Q: The target is a MIR domain-containing protein from Glomeromycetes, with this sequence: MGEQDQRVFAHADLPAVNDKLSITLRLKIHKLSHWPIIFHKGTEFSSIRTPILQLVSNKSALHARFSGNWNSNVGIDVPDDGLLLNKWYHIAYTISDPEKRLDLYLDGEWIGFYGISNVKVQKVVFNDGPLHIGRSENNLGINGEISNFRYFNWRLSPEEVIEDYFNESQKKPIVYGSKITLAHVSTGRYLSTKGIKYDLGRDDQHYMVICGGQEIDLKNDVWTIIGANGESIKEGDPVSLNNIIGFKHQATGCYLNSHGTSYERATPITKQQQVTMCSDRDSNNDWVIRRYNSTTSYDIGHLMNGDIISLFHIKTNKPALYSNAILLGDGSQEVSCYGDGSDKNNKWRIELIN

The starting minibinder is: GDDDDDDVKRQKGWNLGAGTVELTYNEKTKELEVVLNLKADASERDVRRIRRQARRLADDFLREDVDDDDDDIRIRWIQLRDSDDDN

Predicted complex (target, then binder):
């Protein structure tokens, strides 16, 4: 961490603000304390505090505030202790009089807002006081670290917040259009294909999806992240956790797929729900992606390189992608949909291919 | 168009992962509207968790952001769920 000359900025040294501003920063909290200040613009002689960000006393919950002409201290608190101690987070704070709202983001994901509802008379009040950035053990400061603090004289869009987050993240994001692998955590084997078809009694071709080897096969183990069937997405956009997405097999252009189980349509050994890849684009290609073992505070965010996840097949009532050490006759590992995502065999590591 | 400026309202909202919670309080009517908008894939466990969080958020909002005595405040609960696209 560099020198703390960013701890106080005179008003004249900041971009000129008319009616909106944004702040982004990285934050690591070492120890809880009493109403610690992360940043505050204003003087000790005025109650005008636009903008101000604190933690709730003795909690790691964000306390985002501003001053209006009706009340010098309004805003929003994040409802739970979502921030872990000694972990870096990216925070964005936006306040806009024209849009009449304060918005708060954590690691690129929108987490809450305060709306100014009496737009006729209620206005955001800005000030010409200095900007203070907290980094001390005193009553006004955070016990932690702040880095990459940025002050903008406009309201960052959600896209601009995400761009700022990705530029500051130490982990690489996984975005729509990313080429990835899926490794079964318990066995180290990669989700793949062996070019063998399930016989479904129709002309449509459904290739068997299996786990192959413990070393990446660049021909058969690479999948591209796509949107849900019928959804318009922009390549390069981040993938939010809990979204519905699809997977396109890079070598064949086929989609990761599943369908209802019958005695005729079951996996060869365990007789569970088949996982296939096929050329048909429909809602049977749709999967919900969640971070494994995440709490509510960890479910807010974006998919990142190396995440441990579970995939749920939405059309068949959300059974999770599953595998275990059961081998087929050719030595590949059987893959199915089975369970509710809580089984250790529902764990997959998603990683970017360079 | 904000022609309802005489009806002072206060709003807050949160993204809780599997859904959002939005609070709207109308000072004229003394009504707190709580809207839960659940993602299509929210599990029953997620729904129960978000409903508990929403109750806590509503209680905190009434305590901290509303100056009225709370014996005449009406609370209206609205739970929505995004539909699956099934094409």
């Amino acid at each position: 961490m560099g020198e703390q000359d960013q701890r106080v900025f005179a008003h004249a040294d900041l971009p000129a603000v008319n009616d909106k501003l944004s702040i982004t920063l990285r934050l690591k909290i070492h120890k809880l304390s009493h109403w610690p200040i992360i940043f505050h613009k204003g003087t000790e002689f005025s109650s005008i505090r636009t903008p101000i960000l604190q933690l709730v006393s003795n909690k790691s919950a964000l306390h985002a505030r501003f001053s209006g002409n009706w009340n010098s201290n309004v805003g929003i608190d994040v409802p739970d202790d979502g921030l872990l101690l000694n972990k870096w987070y990216h925070i964005a704070y936006t306040i806009s009089d024209p849009e009449k709202r304060l918005d708060l983001y954590l690691d690129g994901e929108w987490i809450g807002f305060y709306g100014i509802s009496n737009v006729k008379v209620q206005k955001v009040v800005f000030n010409d006081g200095p900007l203070h950035i907290g980094r001390s053990e005193n009553n006004l400061g955070i016990n932690g670290e702040i880095s990459n603090f940025r002050y903008f004289n406009w309201r960052l869009s959600p896209e601009e917040v995400i761009e700022d987050y990705f530029n500051e993240s130490q982990k690489k994001p996984i975005v729509y259009g990313s080429k990835i692998t899926l490794a079964h955590v318990s066995t180290g084997r990669y989700l793949s294909t062996k070019g063998i078809k399930y016989d479904l009694g129709r002309d449509d071709q459904h290739y068997m999806v299996i786990c192959g080897g413990q070393e990446i096969d660049l021909k058969n183990d690479v999948w591209t992240i796509i949107g849900a069937n019928g959804e318009s997405i922009k390549e390069g956009d981040p993938v939010s956790l809990n979204n519905i997405i699809g997977f396109k097999h890079q070598a064949t252009g086929c989609y990761l797929n599943s369908h209802g189980t019958s005695y005729e349509r079951a996996t060869p050994i365990t007789k569970q729900q088949q996982v296939t890849m096929c050329s048909d684009r429909d809602s049977n290609n749709d999967w919900v992606i969640r971070r494994y073992n995440s709490t509510t505070s960890y479910d807010i965010g974006h998919l990142m390189n190396g995440d441990i996840i579970s995939l749920f097949h939405i059309k068949t009532n959300k059974p999770a992608l599953y595998s275990n050490a059961i081998l087929l006759g050719d030595g590949s590992q059987e893959v199915s949909c089975y369970g509710d995502g809580s089984d250790k065999n529902n764990k997959w590591r998603i990683e970017l291919i360079n | 168009g904000d022609d309802d400026d005489d009806d002072v309202k206060r709003q807050k909202g949160w993204n809780l992962g599997a859904g959002t919670v939005e609070l709207t309080y109308n000072e004229k009517t003394k009504e707190l509207e709580v809207v839960l908008n659940l993602k299509a894939d929210a599990s029953e466990r997620d729904v129960r968790r978000i409903r508990r969080q929403a109750r806590r958020l509503a209680d905190d909002f009434l305590r901290e952001d509303v100056d009225d005595d709370d014996d005449d405040i009406r609370i209206r609960w609205i739970q929505l769920r995004d539909s699956d696209d099934d094409n």

A: Every structure and outcome here comes from computation, and none is measured in an experiment.

Q: What does D2S+V8T+K12M do to the binder?

A: It is predicted to diminish binding. The binder's Lys12 hydrogen-bonds to the backbone of target Gly75; methionine rests against target Ile76 and Tyr114 but cannot make that bond. Thr8 loses valine's contact with target Asn118, position 2 stays unengaged, and the pose moves, so no one swap can be blamed.

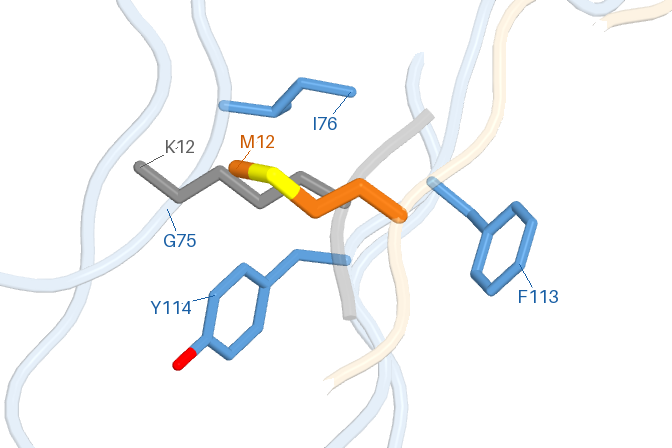
K12M beside target Gly75, Ile76 and Tyr114, with the old side chain gray, the new one orange and target residues blue. Each close-up shows one of several predicted models, with close polar atoms joined by dashes; the text follows the consensus of the predictions, so the two can differ.

Q: And K12E alone?

A: Predicted affinity decreases sharply, and no reliable complex emerges. Glutamate might seem a better neighbour for target Arg65, but lysine's bond to Gly75 and its packing against Tyr114 probably outweigh any charge repulsion.

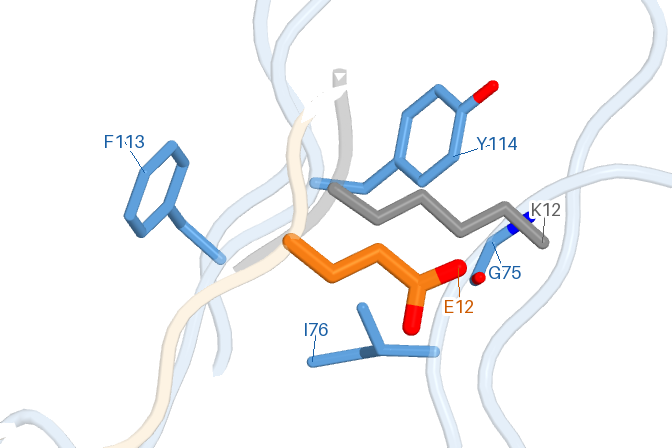
K12E with target Gly75, Ile76, Phe113 and Tyr114.

Q: What about K9A+G13R+D41N?

A: This variant is predicted to bind far more weakly, and its placement is uncertain. Gly13, in the binder's first strand, pairs backbone to backbone with target Phe113. Arginine may not fit there, though the step doesn't isolate that swap.

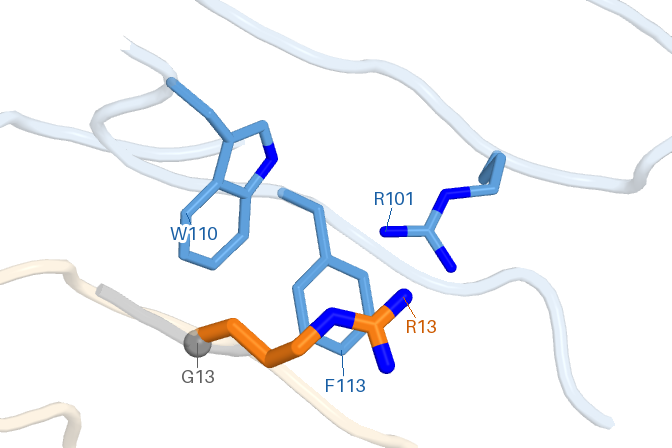
G13R laid onto the earlier pose, near target Arg101, Trp110 and Phe113.

Q: How does K12N+A42P+N87T fare?

A: Predicted affinity decreases. The shorter Asn12 still meets target Tyr114 but lacks the Gly75 bond, again suggesting that lysine's reach matters. In the binder's loops, Pro42 only grazes target Lys318, and Thr87 finds no lasting partner.

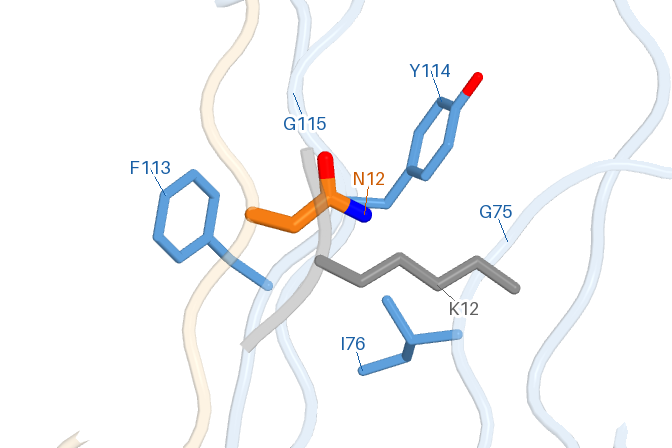
K12N with target Gly75, Ile76 and Tyr114.

Q: What happens with K9N?

A: Predicted affinity is essentially unchanged. Both residues hydrogen-bond to target Ser117 through their backbone, which may explain the tolerance.

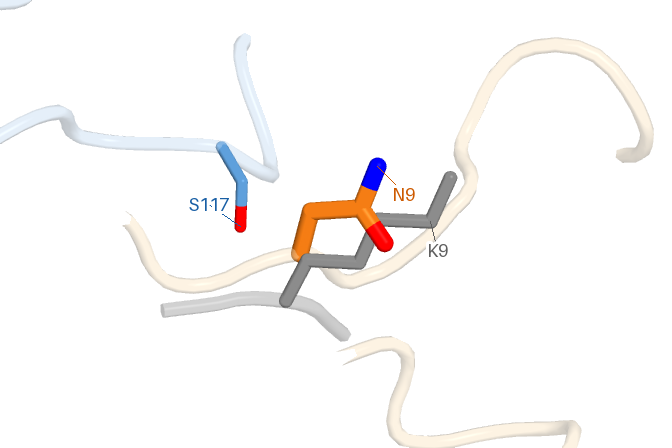
K9N beside target Ser117.

Q: And D5E+R10V+Q11R?

A: It is predicted to bind about as tightly, so the start remains the running best. In a shifted pose, Val10 meets target Tyr114, while Glu5 stays free. Arg11, like glutamine, lies against target Phe113 and pairs with the Gly115 backbone.

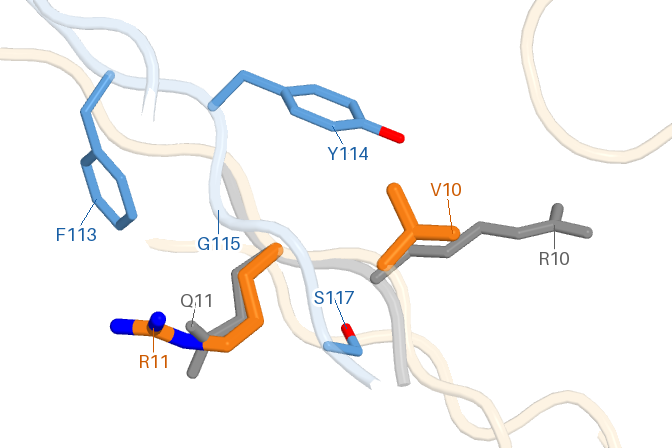
Q11R and R10V with target Phe113, Tyr114, Gly115 and Ser117.

Q: What does Q11E+Q53I do?

A: It is predicted to boost binding and becomes the running best. Glu11 keeps glutamine's contacts. On the binder's helix, position 53 trades a hydrogen bond to target Asp80 for packing against Pro79, whose nonpolar ring plausibly suits isoleucine. The binder's Leu16 also reaches Pro79, while its Asp7 and Val8 engage target Asn118 and Ile116, respectively. Neither swap is tested alone.

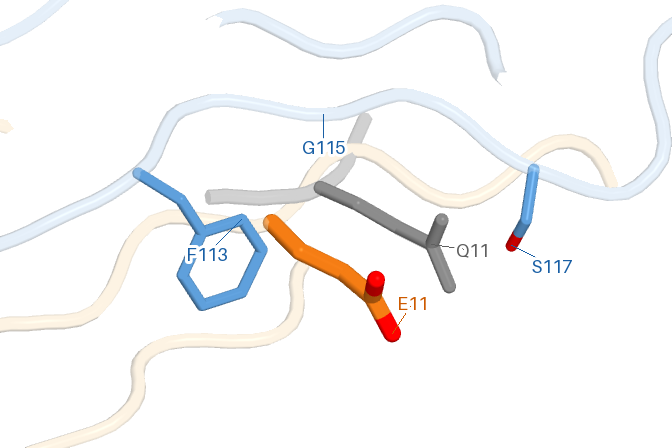
Q11E with target Phe113, Gly115 and Ser117.

Q: From there, what about D5E+D7Y?

A: Predicted binding holds level, and the swaps are not kept. Tyr7 retains the backbone bond to target Asn118 and adds packing there, while Glu5 brushes the same residue. The binder's Asp6 picks up target Val119 and Lys120. Why these extra contacts bring no gain is unclear.

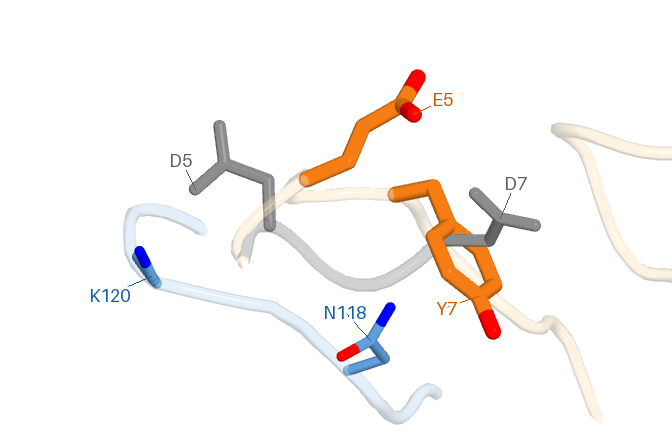
D7Y and D5E near target Asn118 and Lys120.

Q: How about R10V+D41N?

A: The pair is predicted to diminish binding. Position 10 moves from target Ile116 to Tyr114, and the binder's Val8 loses Ile116 too. The pose changes, with Asn41 reaching target Asn242, Ile244, Val288 and Lys318. These new contacts may not make up for leaving Ile116.

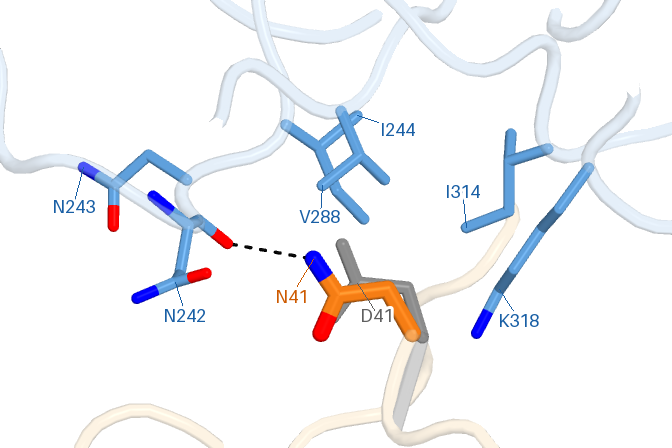
D41N near target Asn242, Ile244, Val288 and Lys318, with the old binder laid onto the new pose.

Q: And D5E+V8L+D84P?

A: This design is predicted to bind more weakly. Leu8 lies against target Asn118 instead of the hydrophobic Ile116, and the binder's Asp7 loses its bond to Asn118. Positions 5 and 84 make no stable contact, which points tentatively to position 8.

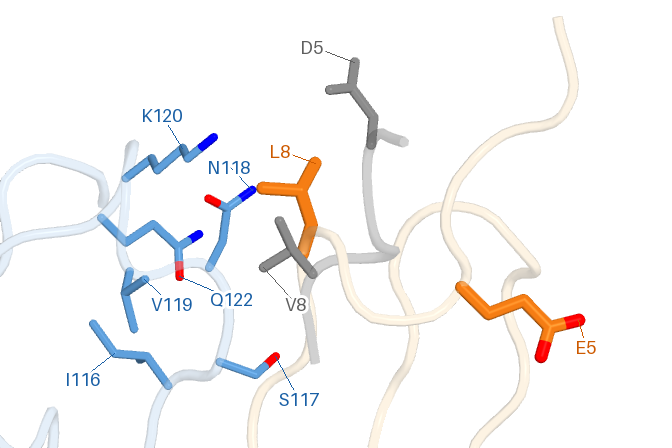
V8L and D5E with target Ile116, Asn118 and Gln122.

Q: What does W14F do?

A: Predicted affinity increases, and the swap joins the running best. This strand position gives up tryptophan's hydrogen bond to the backbone of target Asp77, but now touches Ile76 as well as Pro79. The smaller ring probably fits this nonpolar patch better.

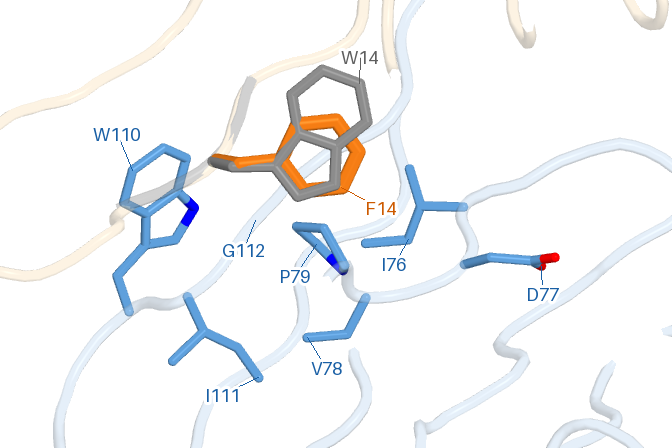
W14F near target Ile76, Asp77 and Pro79, with the old binder laid onto the new pose.

Q: What about V8L+K9T+R10V?

A: It is predicted to bind more tightly, and all three swaps carry forward. Leu8 settles against target Ile116 and Gln122, and Val10 against Tyr114. Thr9 keeps the backbone pairing with target Ser117, packs against it and hydrogen-bonds to Asn118. Threonine and valine favor extended strands, which may help. V8L and R10V each appear in an earlier losing step, so their value may depend on their neighbours.

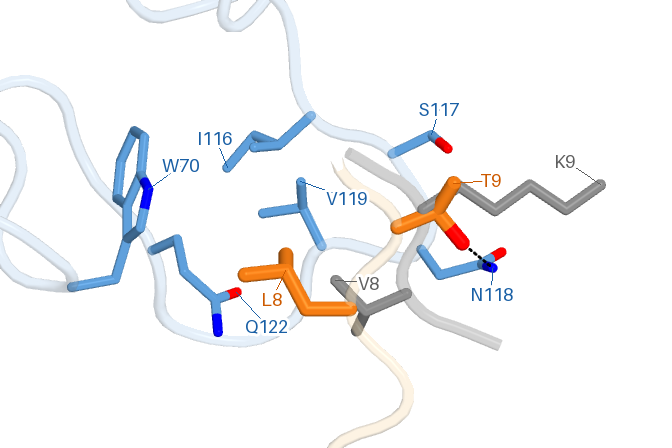
V8L and K9T with target Ile116, Ser117, Asn118 and Gln122.

Q: And E11Y+L57N?

A: Predicted affinity decreases greatly, leaving no dependable pose. In the running best, Glu11 lies against target Phe113, and the helix's Leu57 against target Pro79. Tyrosine might crowd the paired strands, or polar asparagine might spoil the proline contact; this step cannot separate the two.

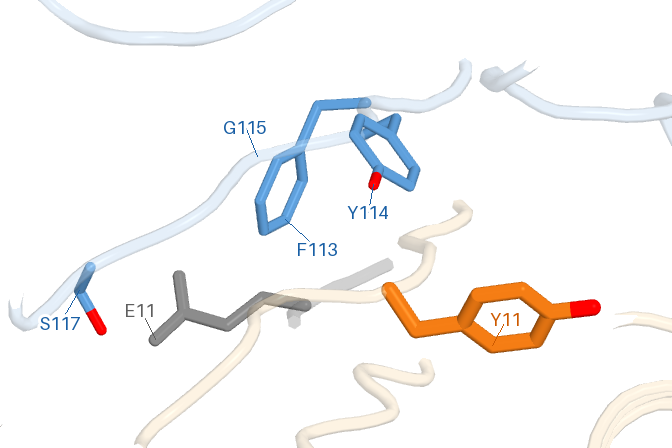
E11Y laid onto the earlier pose, near target Phe113, Tyr114 and Gly115.

Q: Which design comes out best overall?

A: The one carrying V8L+K9T+R10V+Q11E+W14F+Q53I, which has a confidently modelled interface and is predicted to bind far more tightly than the start: GDDDDDDLTVEKGFNLGAGTVELTYNEKTKELEVVLNLKADASERDVRRIRRIARRLADDFLREDVDDDDDDIRIRWIQLRDSDDDN

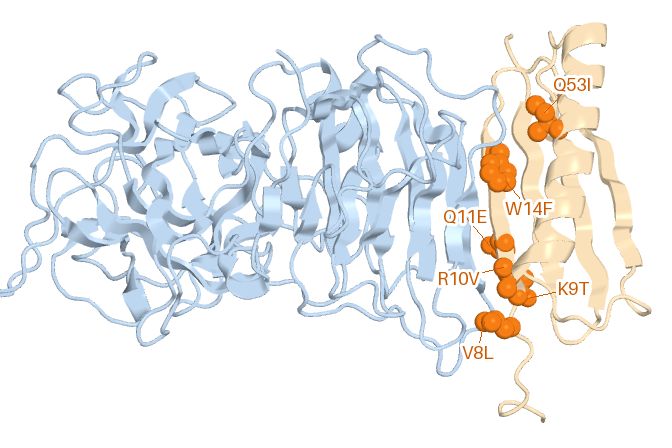
The final complex, with the target pale blue, the binder pale orange and side chains that differ from the start as orange spheres.

Q: What does this target want from a binder?

A: The predictions favor a strand whose backbone, at binder positions 9, 11, 13 and 15, pairs with target Ser117, Gly115, Phe113 and Ile111. The clearest side-chain preferences are lysine at 12, reaching target Gly75, and phenylalanine over tryptophan at 14, against target Ile76 and Pro79.

Combined swaps suggest aliphatic residues at 53 and 57 around target Pro79, and Leu8, Thr9 and Val10 together along the target stretch from Tyr114 to Asn118. Position 11 accommodates long, flexible polar side chains.

The predictions argue against replacing Lys12 and, less certainly, against bulk at Gly13, an aromatic ring at 11 or a polar residue at 57. Extra loop contacts alone do not ensure tighter predicted binding.